# A minibinder for a putative pre-16S rRNA nuclease

The target was a putative pre-16S rRNA nuclease from the Parcubacteria group.

Target sequence: MNYLGIDYGEKRVGLATGNDEIKLASPFLILENKGRDFLVEEIKKICLEENIQKIVVGMPLTMKSEEGPEAKEIFRFVDFLKNNLTLPVETEDERFTSAMVDKLMAESGVKDRDAVAAMIILQSFFDRKK

Starting binder: DDDDDDDERRRYKYARKAQRVLADARRSGDLNPDAVRKLREILEPMSEAEANLFILNLRNVLRRNGLLDIDDDDSDYSIEDLFRAFREFLRRR

Computed backbone of the complex, before any changes:
């Protein structure tokens, strides 16, 4: 099955793709956050083009610790995806992925945090058994 | 200079192509030598940063699956060595 990983941000949205048979995530695209209607239309197009069967959205806080506007905005975004797409949408706790994002950026020299974060969110989802 | 958005999109197209070659190899049942050659050709024009990210993530995946040890600081693995290890990973699912 093909998966789309999403790192939702106020200014930019990072996207990654992966397949659960090869269990290797890759960065895919960075979108400007022009609003949720724009994002859903772009994500629909990408899901058709890349034959995506499931979406994984990073969640920076646990659901019980959702304070501040960022966590609330991500919950609303996930709800909006579920209501406008026929695909399953899951969340992945990204509290423990931040250190890996920082490490990979430092070691690789890639500067696009959003794309790396999306990749690591999806990779964490594939790697959960370890 | 007017290079605001093209670089970001071009930067990630090679990683995506590499992922597709790996997926095709999985569907055909093995990562044959021709697929390894294609992967090398895709990785070669990558920027240094993008290539490093791809290799680092591949190494992390292989390490978590017991196909590579946590090794010395020196990188002794060739790209071909990593792809041979990844072929074993695909056989395990």
């Amino acid at each position: 099955m093909n998966y789309l990983g999403i790192d939702y941000g106020e200014k930019r949205v990072g996207l990654a793709t992966g397949n659960d048979e090869i269990k290797l995530a890759s960065p895919f695209l960075i979108l400007e956050n022009k609003g949720r209607d724009f994002l859903v239309e772009e994500i629909k197009k990408i899901c058709l083009e890349e034959n995506i069967q499931k979406i994984v959205v990073g969640m920076p806080l646990t659901m019980k610790s959702e304070e501040g506007p960022e966590a609330k905005e991500i919950f609303r975004f996930v709800d909006f995806l579920k209501n406008n797409l026929t695909l399953p949408v899951e969340t992945e706790d990204e509290r423990f992925t931040s250190a890996m994002v920082d490490k990979l950026m430092a070691e690789s020299g890639v500067k696009d945090r959003d794309a790396v974060a999306a990749m690591i969110i999806l990779q964490s989802f594939f790697d959960r058994k370890k | 200079d007017d290079d605001d958005d093209d670089d970001e999109r071009r930067r990630y197209k090679y990683a995506r192509k590499a992922q597709r070659v790996l997926a095709d190899a999985r569907r055909s049942g093995d990562l044959n030598p021709d697929a390894v050659r294609k992967l090398r050709e895709i990785l070669e024009p990558m920027s240094e940063a993008e290539a490093n990210l791809f290799i680092l993530n591949l190494r992390n995946v292989l390490r978590r699956n017991g196909l590579l040890d946590i090794d010395d600081d020196d990188s002794d693995y060739s790209i071909e060595d990593l792809f041979r290890a990844f072929r074993e990973f695909l056989r395990r699912r």

All structures, and all verdicts on whether binding rose, fell or held, were computed rather than measured.

## Around the target's Asp112 and Ser108

The first candidate was Y12R+E48L+E50R+L90N. Binder Tyr12 lay against the target's Pro27, Phe28 and Ala115 and hydrogen-bonded to Asp112. Binder Glu48, Glu50 and Leu90 grazed Ser108, grazed Val110 and touched Ile22, respectively. Computed binding went down, and the complex could not be modelled reliably. Losing the well-embedded ring is a plausible cause, though no swap was tested alone.

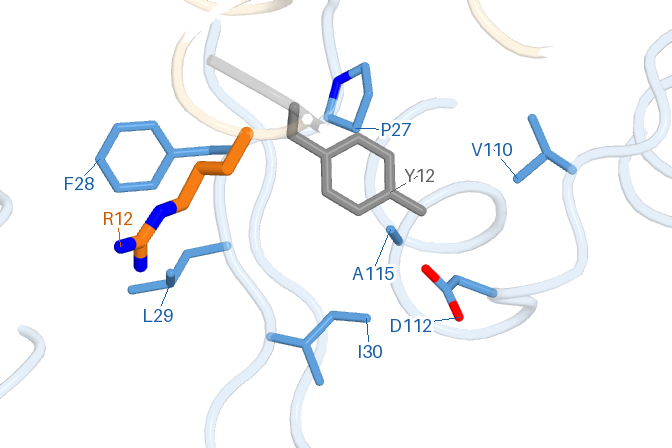
Y12R laid onto the earlier pose near target Pro27, Phe28 and Asp112, with the old side chain gray, the new orange and target residues blue. Only one of the repeated predictions is pictured each time, with dashes for its possible hydrogen bonds; the text counts only contacts that most of the models share.

Next came R11H+L58F. Binder Arg11 formed a salt bridge with target Asp112, and Leu58 rested on target Leu24. The prediction hardly moved. His11 found no lasting partner and Phe58 only brushed Leu24, so the bridge seemed dispensable here.

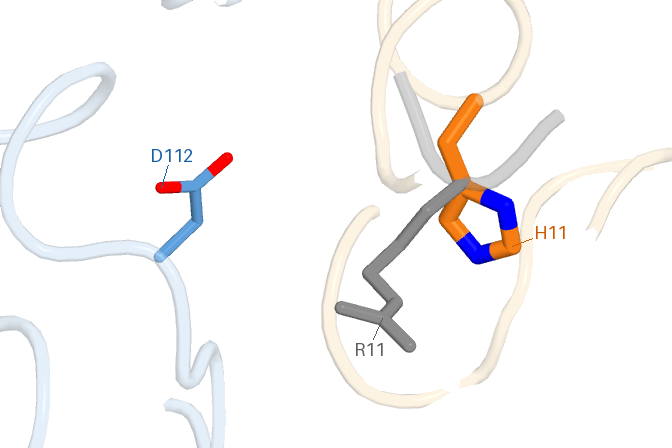
R11H beside target Asp112.

In N52F+R93T, binder Asn52 had touched target Ser108, while Arg93 had skimmed target Lys23. This candidate drew level in the prediction. Phe52 reached Glu107 as well as Ser108, and Thr93 made no stable contact. Those polar neighbors probably offered a ring little reward.

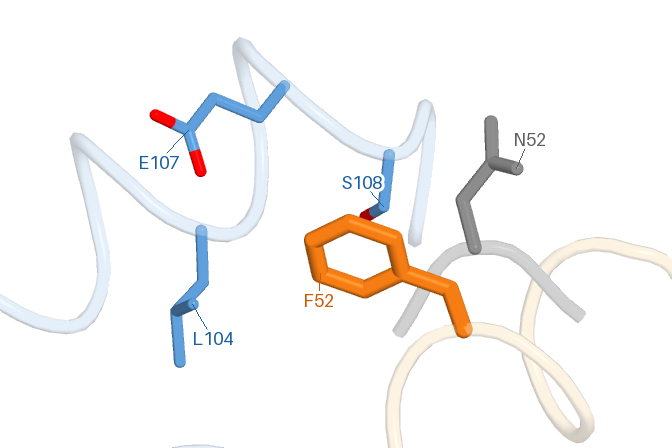
N52F near target Leu104, Glu107 and Ser108.

## Along the binder's third helix

E48S+N60V+R64W+N65E removed binder Arg64's salt bridge with target Asp127. Glu48 had been marginally near target Ser108, Asn60 near target Met100 and Leu104, and Asn65 had no regular partner. The candidate came out behind in the prediction. With no trustworthy pose, the responsible swap could not be identified.

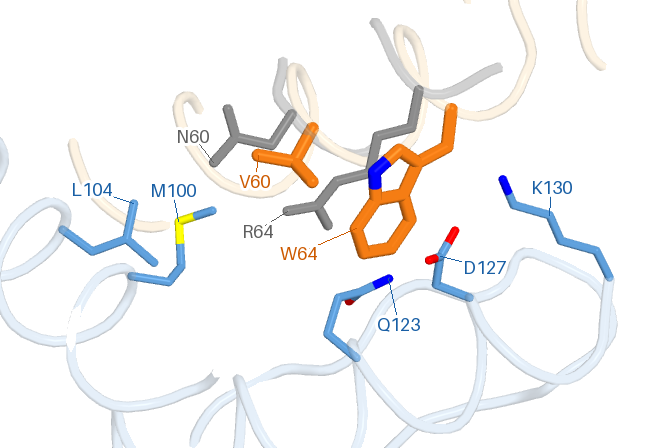
R64W and N60V near target Met100, Leu104 and Asp127.

R20T+A49K changed binder Arg20, at the fringe of target Glu50, and Ala49, which sat against target Gly109 and Val110. Computed binding held steady. Thr20 lost touch and Lys49 kept only Gly109, but binder Arg27 gained a salt bridge with target Glu21, perhaps compensating.

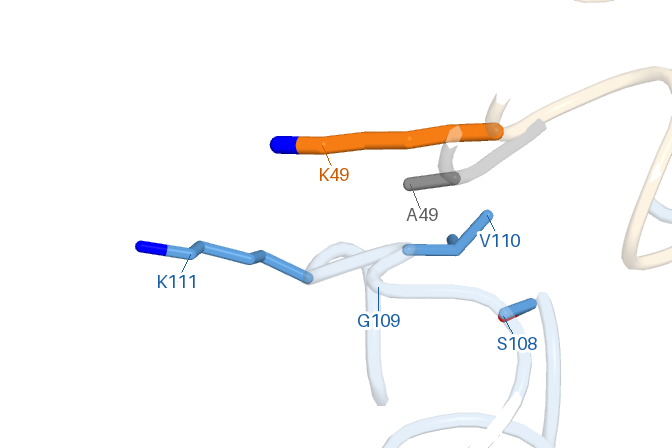
A49K beside target Gly109 and Val110.

R64L+L90M again replaced the binder's partner for Asp127, along with the leucine touching target Ile22. Predicted binding was essentially unchanged. Met90 preserved its contact and Leu64 only grazed Asp127, suggesting that this bridge, too, was optional.

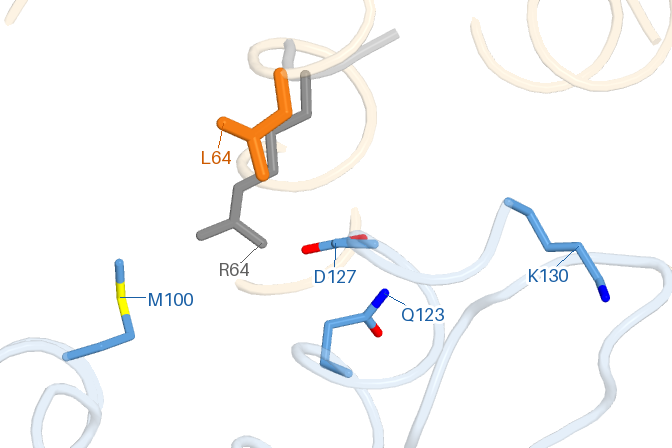
R64L near target Gln123 and Asp127.

Then came E8Y+A15H+L53W+N57L. Binder Leu53 nestled among the target's Leu104, Val110 and Met119, while Asn57 touched Met119 and hydrogen-bonded to Ala25's backbone. Binder Glu8 lightly met target Ile30, and Ala15 target Ser26 and Pro27. Computed binding went down sharply, leaving no dependable pose. Larger side chains at 15 and 53 may have crowded the interface, but that is inference.

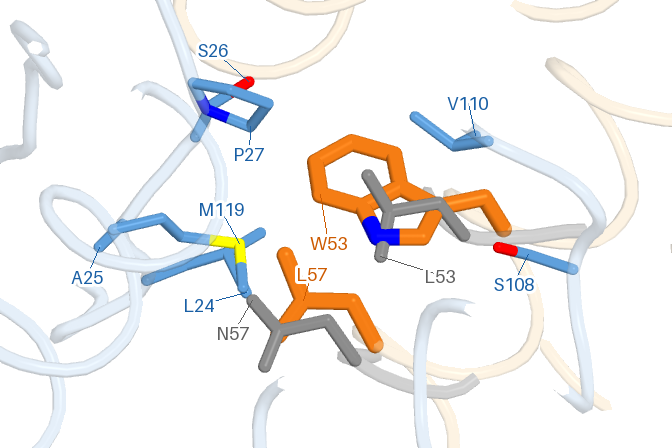
L53W and N57L near target Ala25, Val110 and Met119.

## Around the target's Ile22 to Ser26

A49P+V61R altered the binder alanine beside target Gly109 and Val110, and the valine against target Leu24 and Gln123. It came out ahead in the prediction and became the running best. Pro49 kept the alanine's contacts, while Arg61 lay along target Lys23, hydrogen-bonded to its backbone and formed a salt bridge with Asp127. Arginine's reach may explain the gain, although proline could also have stiffened the start of its helix.

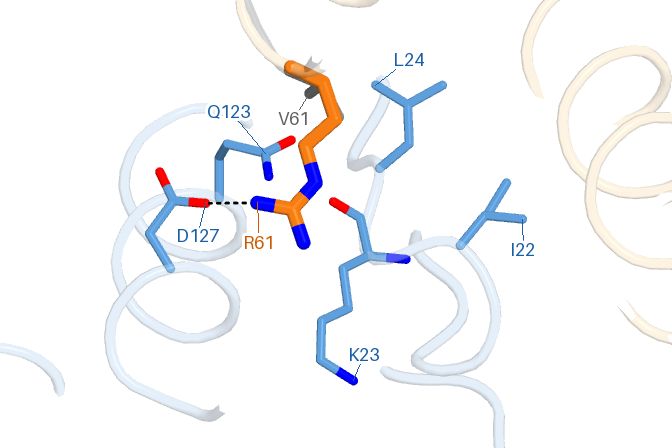
V61R among target Lys23, Leu24, Gln123 and Asp127.

On that background, Q19I+N57M replaced polar side chains. Binder Gln19 hydrogen-bonded to target Thr17, Leu24 and Ser26. Asn57 bonded to target Ala25 and Gln123 and touched Leu24 and Met119. Computed binding went up, making this the running best. Ile19 settled against target Ile22 and Leu24, and Met57 against Leu104, Met119 and Gln123. Burying greasy surface probably outweighed the lost hydrogen bonds, which polar groups can also make with water.

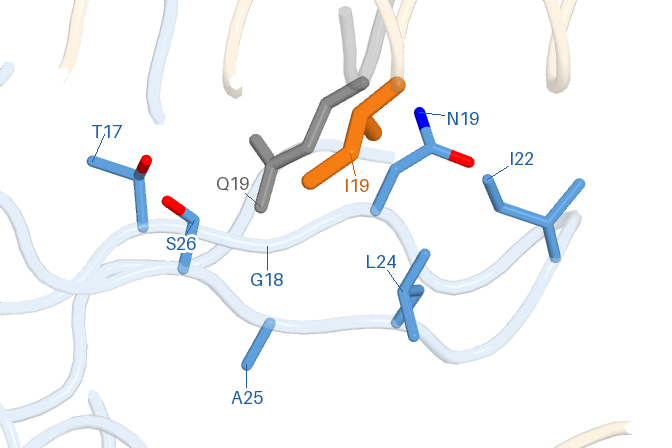
Q19I near target Thr17, Ile22, Leu24 and Ser26.

## The edges near the target's Leu29 and Ile22

In E8Q+R64A, binder Glu8 had touched target Leu29 and sat near the like-charged Asp112, while Arg64 had both a salt bridge and a backbone hydrogen bond with target Asp127. The prediction was a tie. Gln8 touched Leu29 and Ile30 and bonded to Ile30's backbone, whereas Ala64 lost contact. A gain and a loss may have cancelled, or neither mattered much.

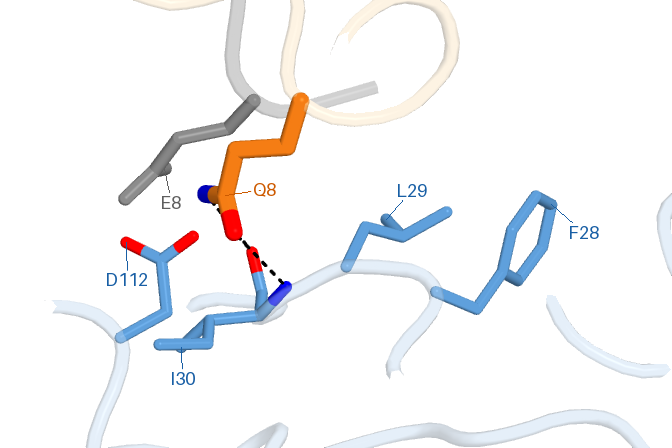
E8Q near target Leu29, Ile30 and Asp112.

R9Q+F89G changed binder Arg9, which leaned on target Leu29, and Phe89, which only skimmed target Ile22. It came out far behind in the prediction, without a credible pose. Such modest contacts hardly explain that. Glycine may have destabilized the binder's fourth helix, since it is flexible and leaves a gap where a ring had been.

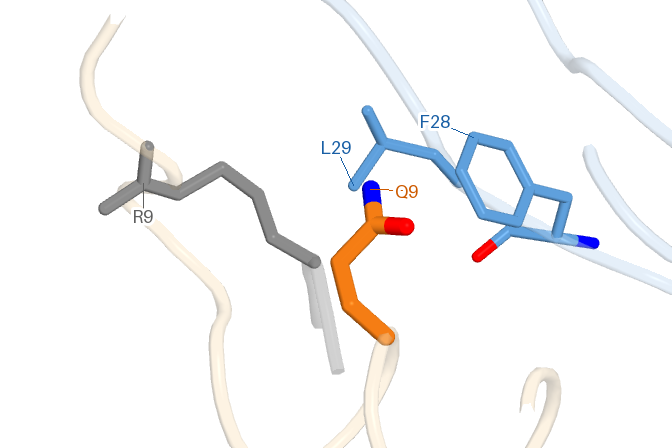
R9Q laid onto the earlier pose beside target Phe28 and Leu29.

R26K+F89W revisited that phenylalanine and replaced binder Arg26, which touched target Glu21 and Ile22. Computed binding rose, and the candidate took over as the running best. Both Lys26 and Trp89 rested on Ile22. The larger ring plausibly covered this hydrophobic loop residue better, though the pair shared the credit.

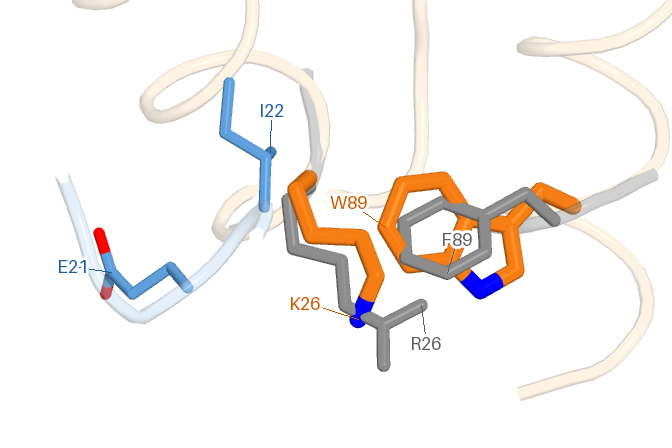
R26K and F89W beside target Glu21 and Ile22.

## Charged partners and the rim

R16H+R61Y removed arginines from both sides of the site. Binder Arg16 touched target Thr17 and Phe28 and formed a salt bridge with Glu50, while Arg61 linked target Lys23 and Asp127. Computed binding went down. His16 retained Phe28 and a hydrogen bond to Glu50, and Tyr61 shifted to target Ile22 and its backbone. Losing the charge pairing with these acidic residues was a likely cost.

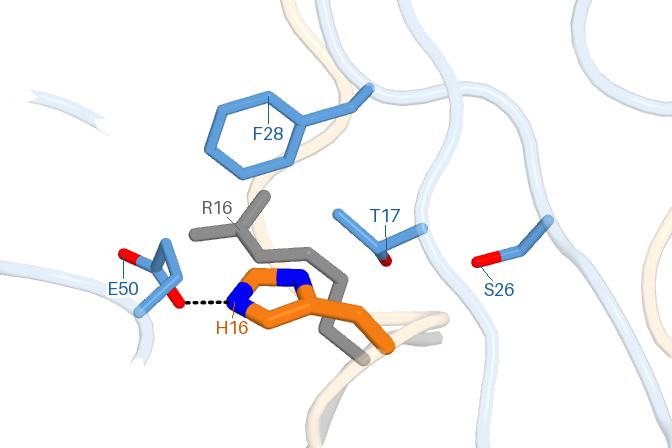
R16H near target Thr17, Phe28 and Glu50.

Next was E8Q+D30E+N32T+N60R. Binder Glu8 now only brushed target Leu29, Asn60 brushed target Leu104, and loop residues Asp30 and Asn32 had no consistent partners. This candidate came out ahead in the prediction and was carried forward. Gln8 again met Leu29 and Ile30, with the backbone hydrogen bond. Arg60 grazed target Met100, and the loop stayed clear. Glutamine was the most visible contributor, but it had earlier tied when paired with R64A, so its share remained uncertain.

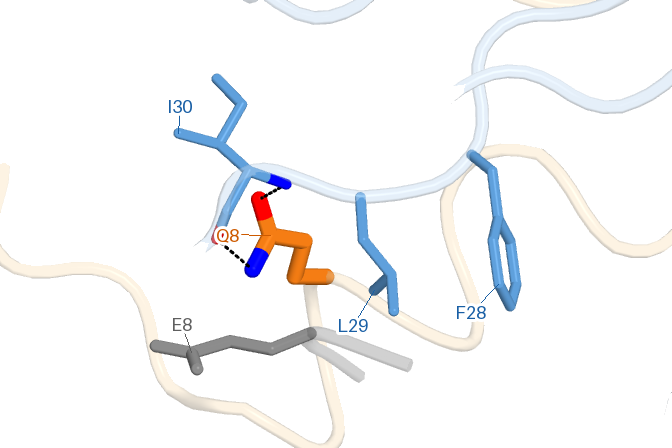
E8Q beside target Phe28, Leu29 and Ile30.

L22M+R84D changed binder Leu22, against target Ile22, and Arg84, which had no persistent target contact. The prediction stayed level. Met22 kept the contact and Asp84 made none, suggesting that either hydrophobic side chain served at 22.

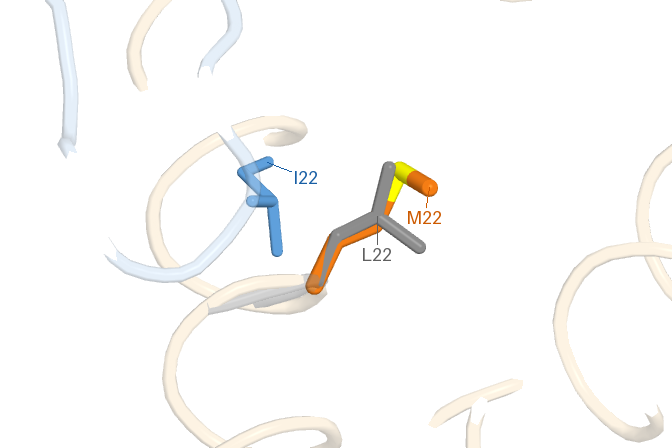
L22M beside target Ile22.

R11A+A23I took away binder Arg11's contact and salt bridge with target Asp112, and enlarged Ala23, which touched target Asn19. The candidate fell behind in the prediction. Ala11 lost contact. Ile23 added target Ile22, but binder Ile19 slipped away from target Ala25 and Ser26. Because His11 had been tolerated without the bridge, crowding at 23 may have contributed.

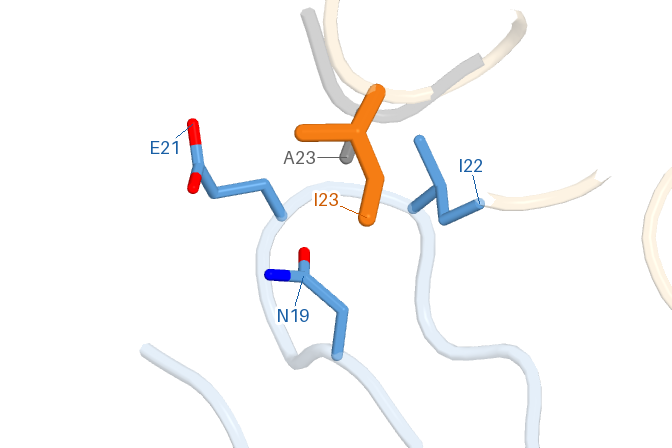
A23I near target Asn19, Glu21 and Ile22.

## The whole interface

The overall best carried A49P+V61R, Q19I+N57M, R26K+F89W and E8Q+D30E+N32T+N60R. It came out far ahead of the start in the prediction, with a confidently modelled interface.

Final binder: DDDDDDDQRRRYKYARKAIRVLADAKRSGELTPDAVRKLREILEPMSEPEANLFILMLRRRLRRNGLLDIDDDDSDYSIEDLFRAFREWLRRR

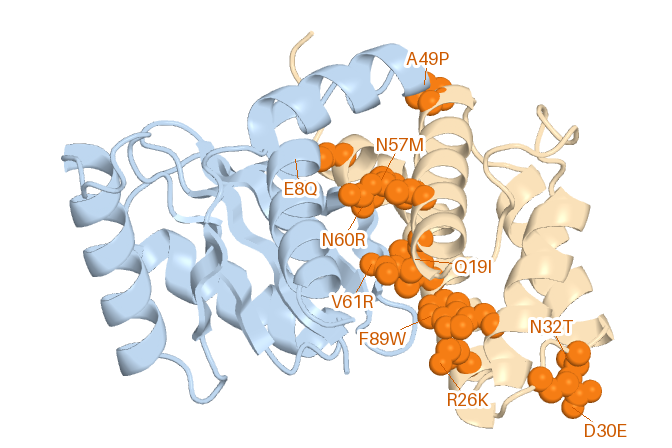
The final complex, with the target pale blue, the binder pale orange and side chains that differ from the start as orange spheres.

The predictions favored a hydrophobic center. Binder Ile19 and Leu58 covered target Leu24, while Leu53 and Met57 met target Met119 and its neighbors. Target Ile22 was surrounded by binder Ile19, Leu22, Lys26, Phe86 and Trp89. Binder Tyr12 lay over target Pro27 and Phe28, and Pro49 sat against target Gly109 and Val110.

At the rim, the predictions favored long positive side chains at binder 16 and 61, facing target Glu50 and Asp127, and were compatible with a neutral hydrogen-bonding glutamine at 8, by target Ile30. Arg64 was replaceable, and the evidence on Arg11 was mixed.

The predictions disfavored candidates that put glycine at 89, replaced Tyr12, removed Arg16 and Arg61 together, or added bulk at 15, 23 or 53. Each of those changes came with other swaps, so they are cautions rather than isolated effects.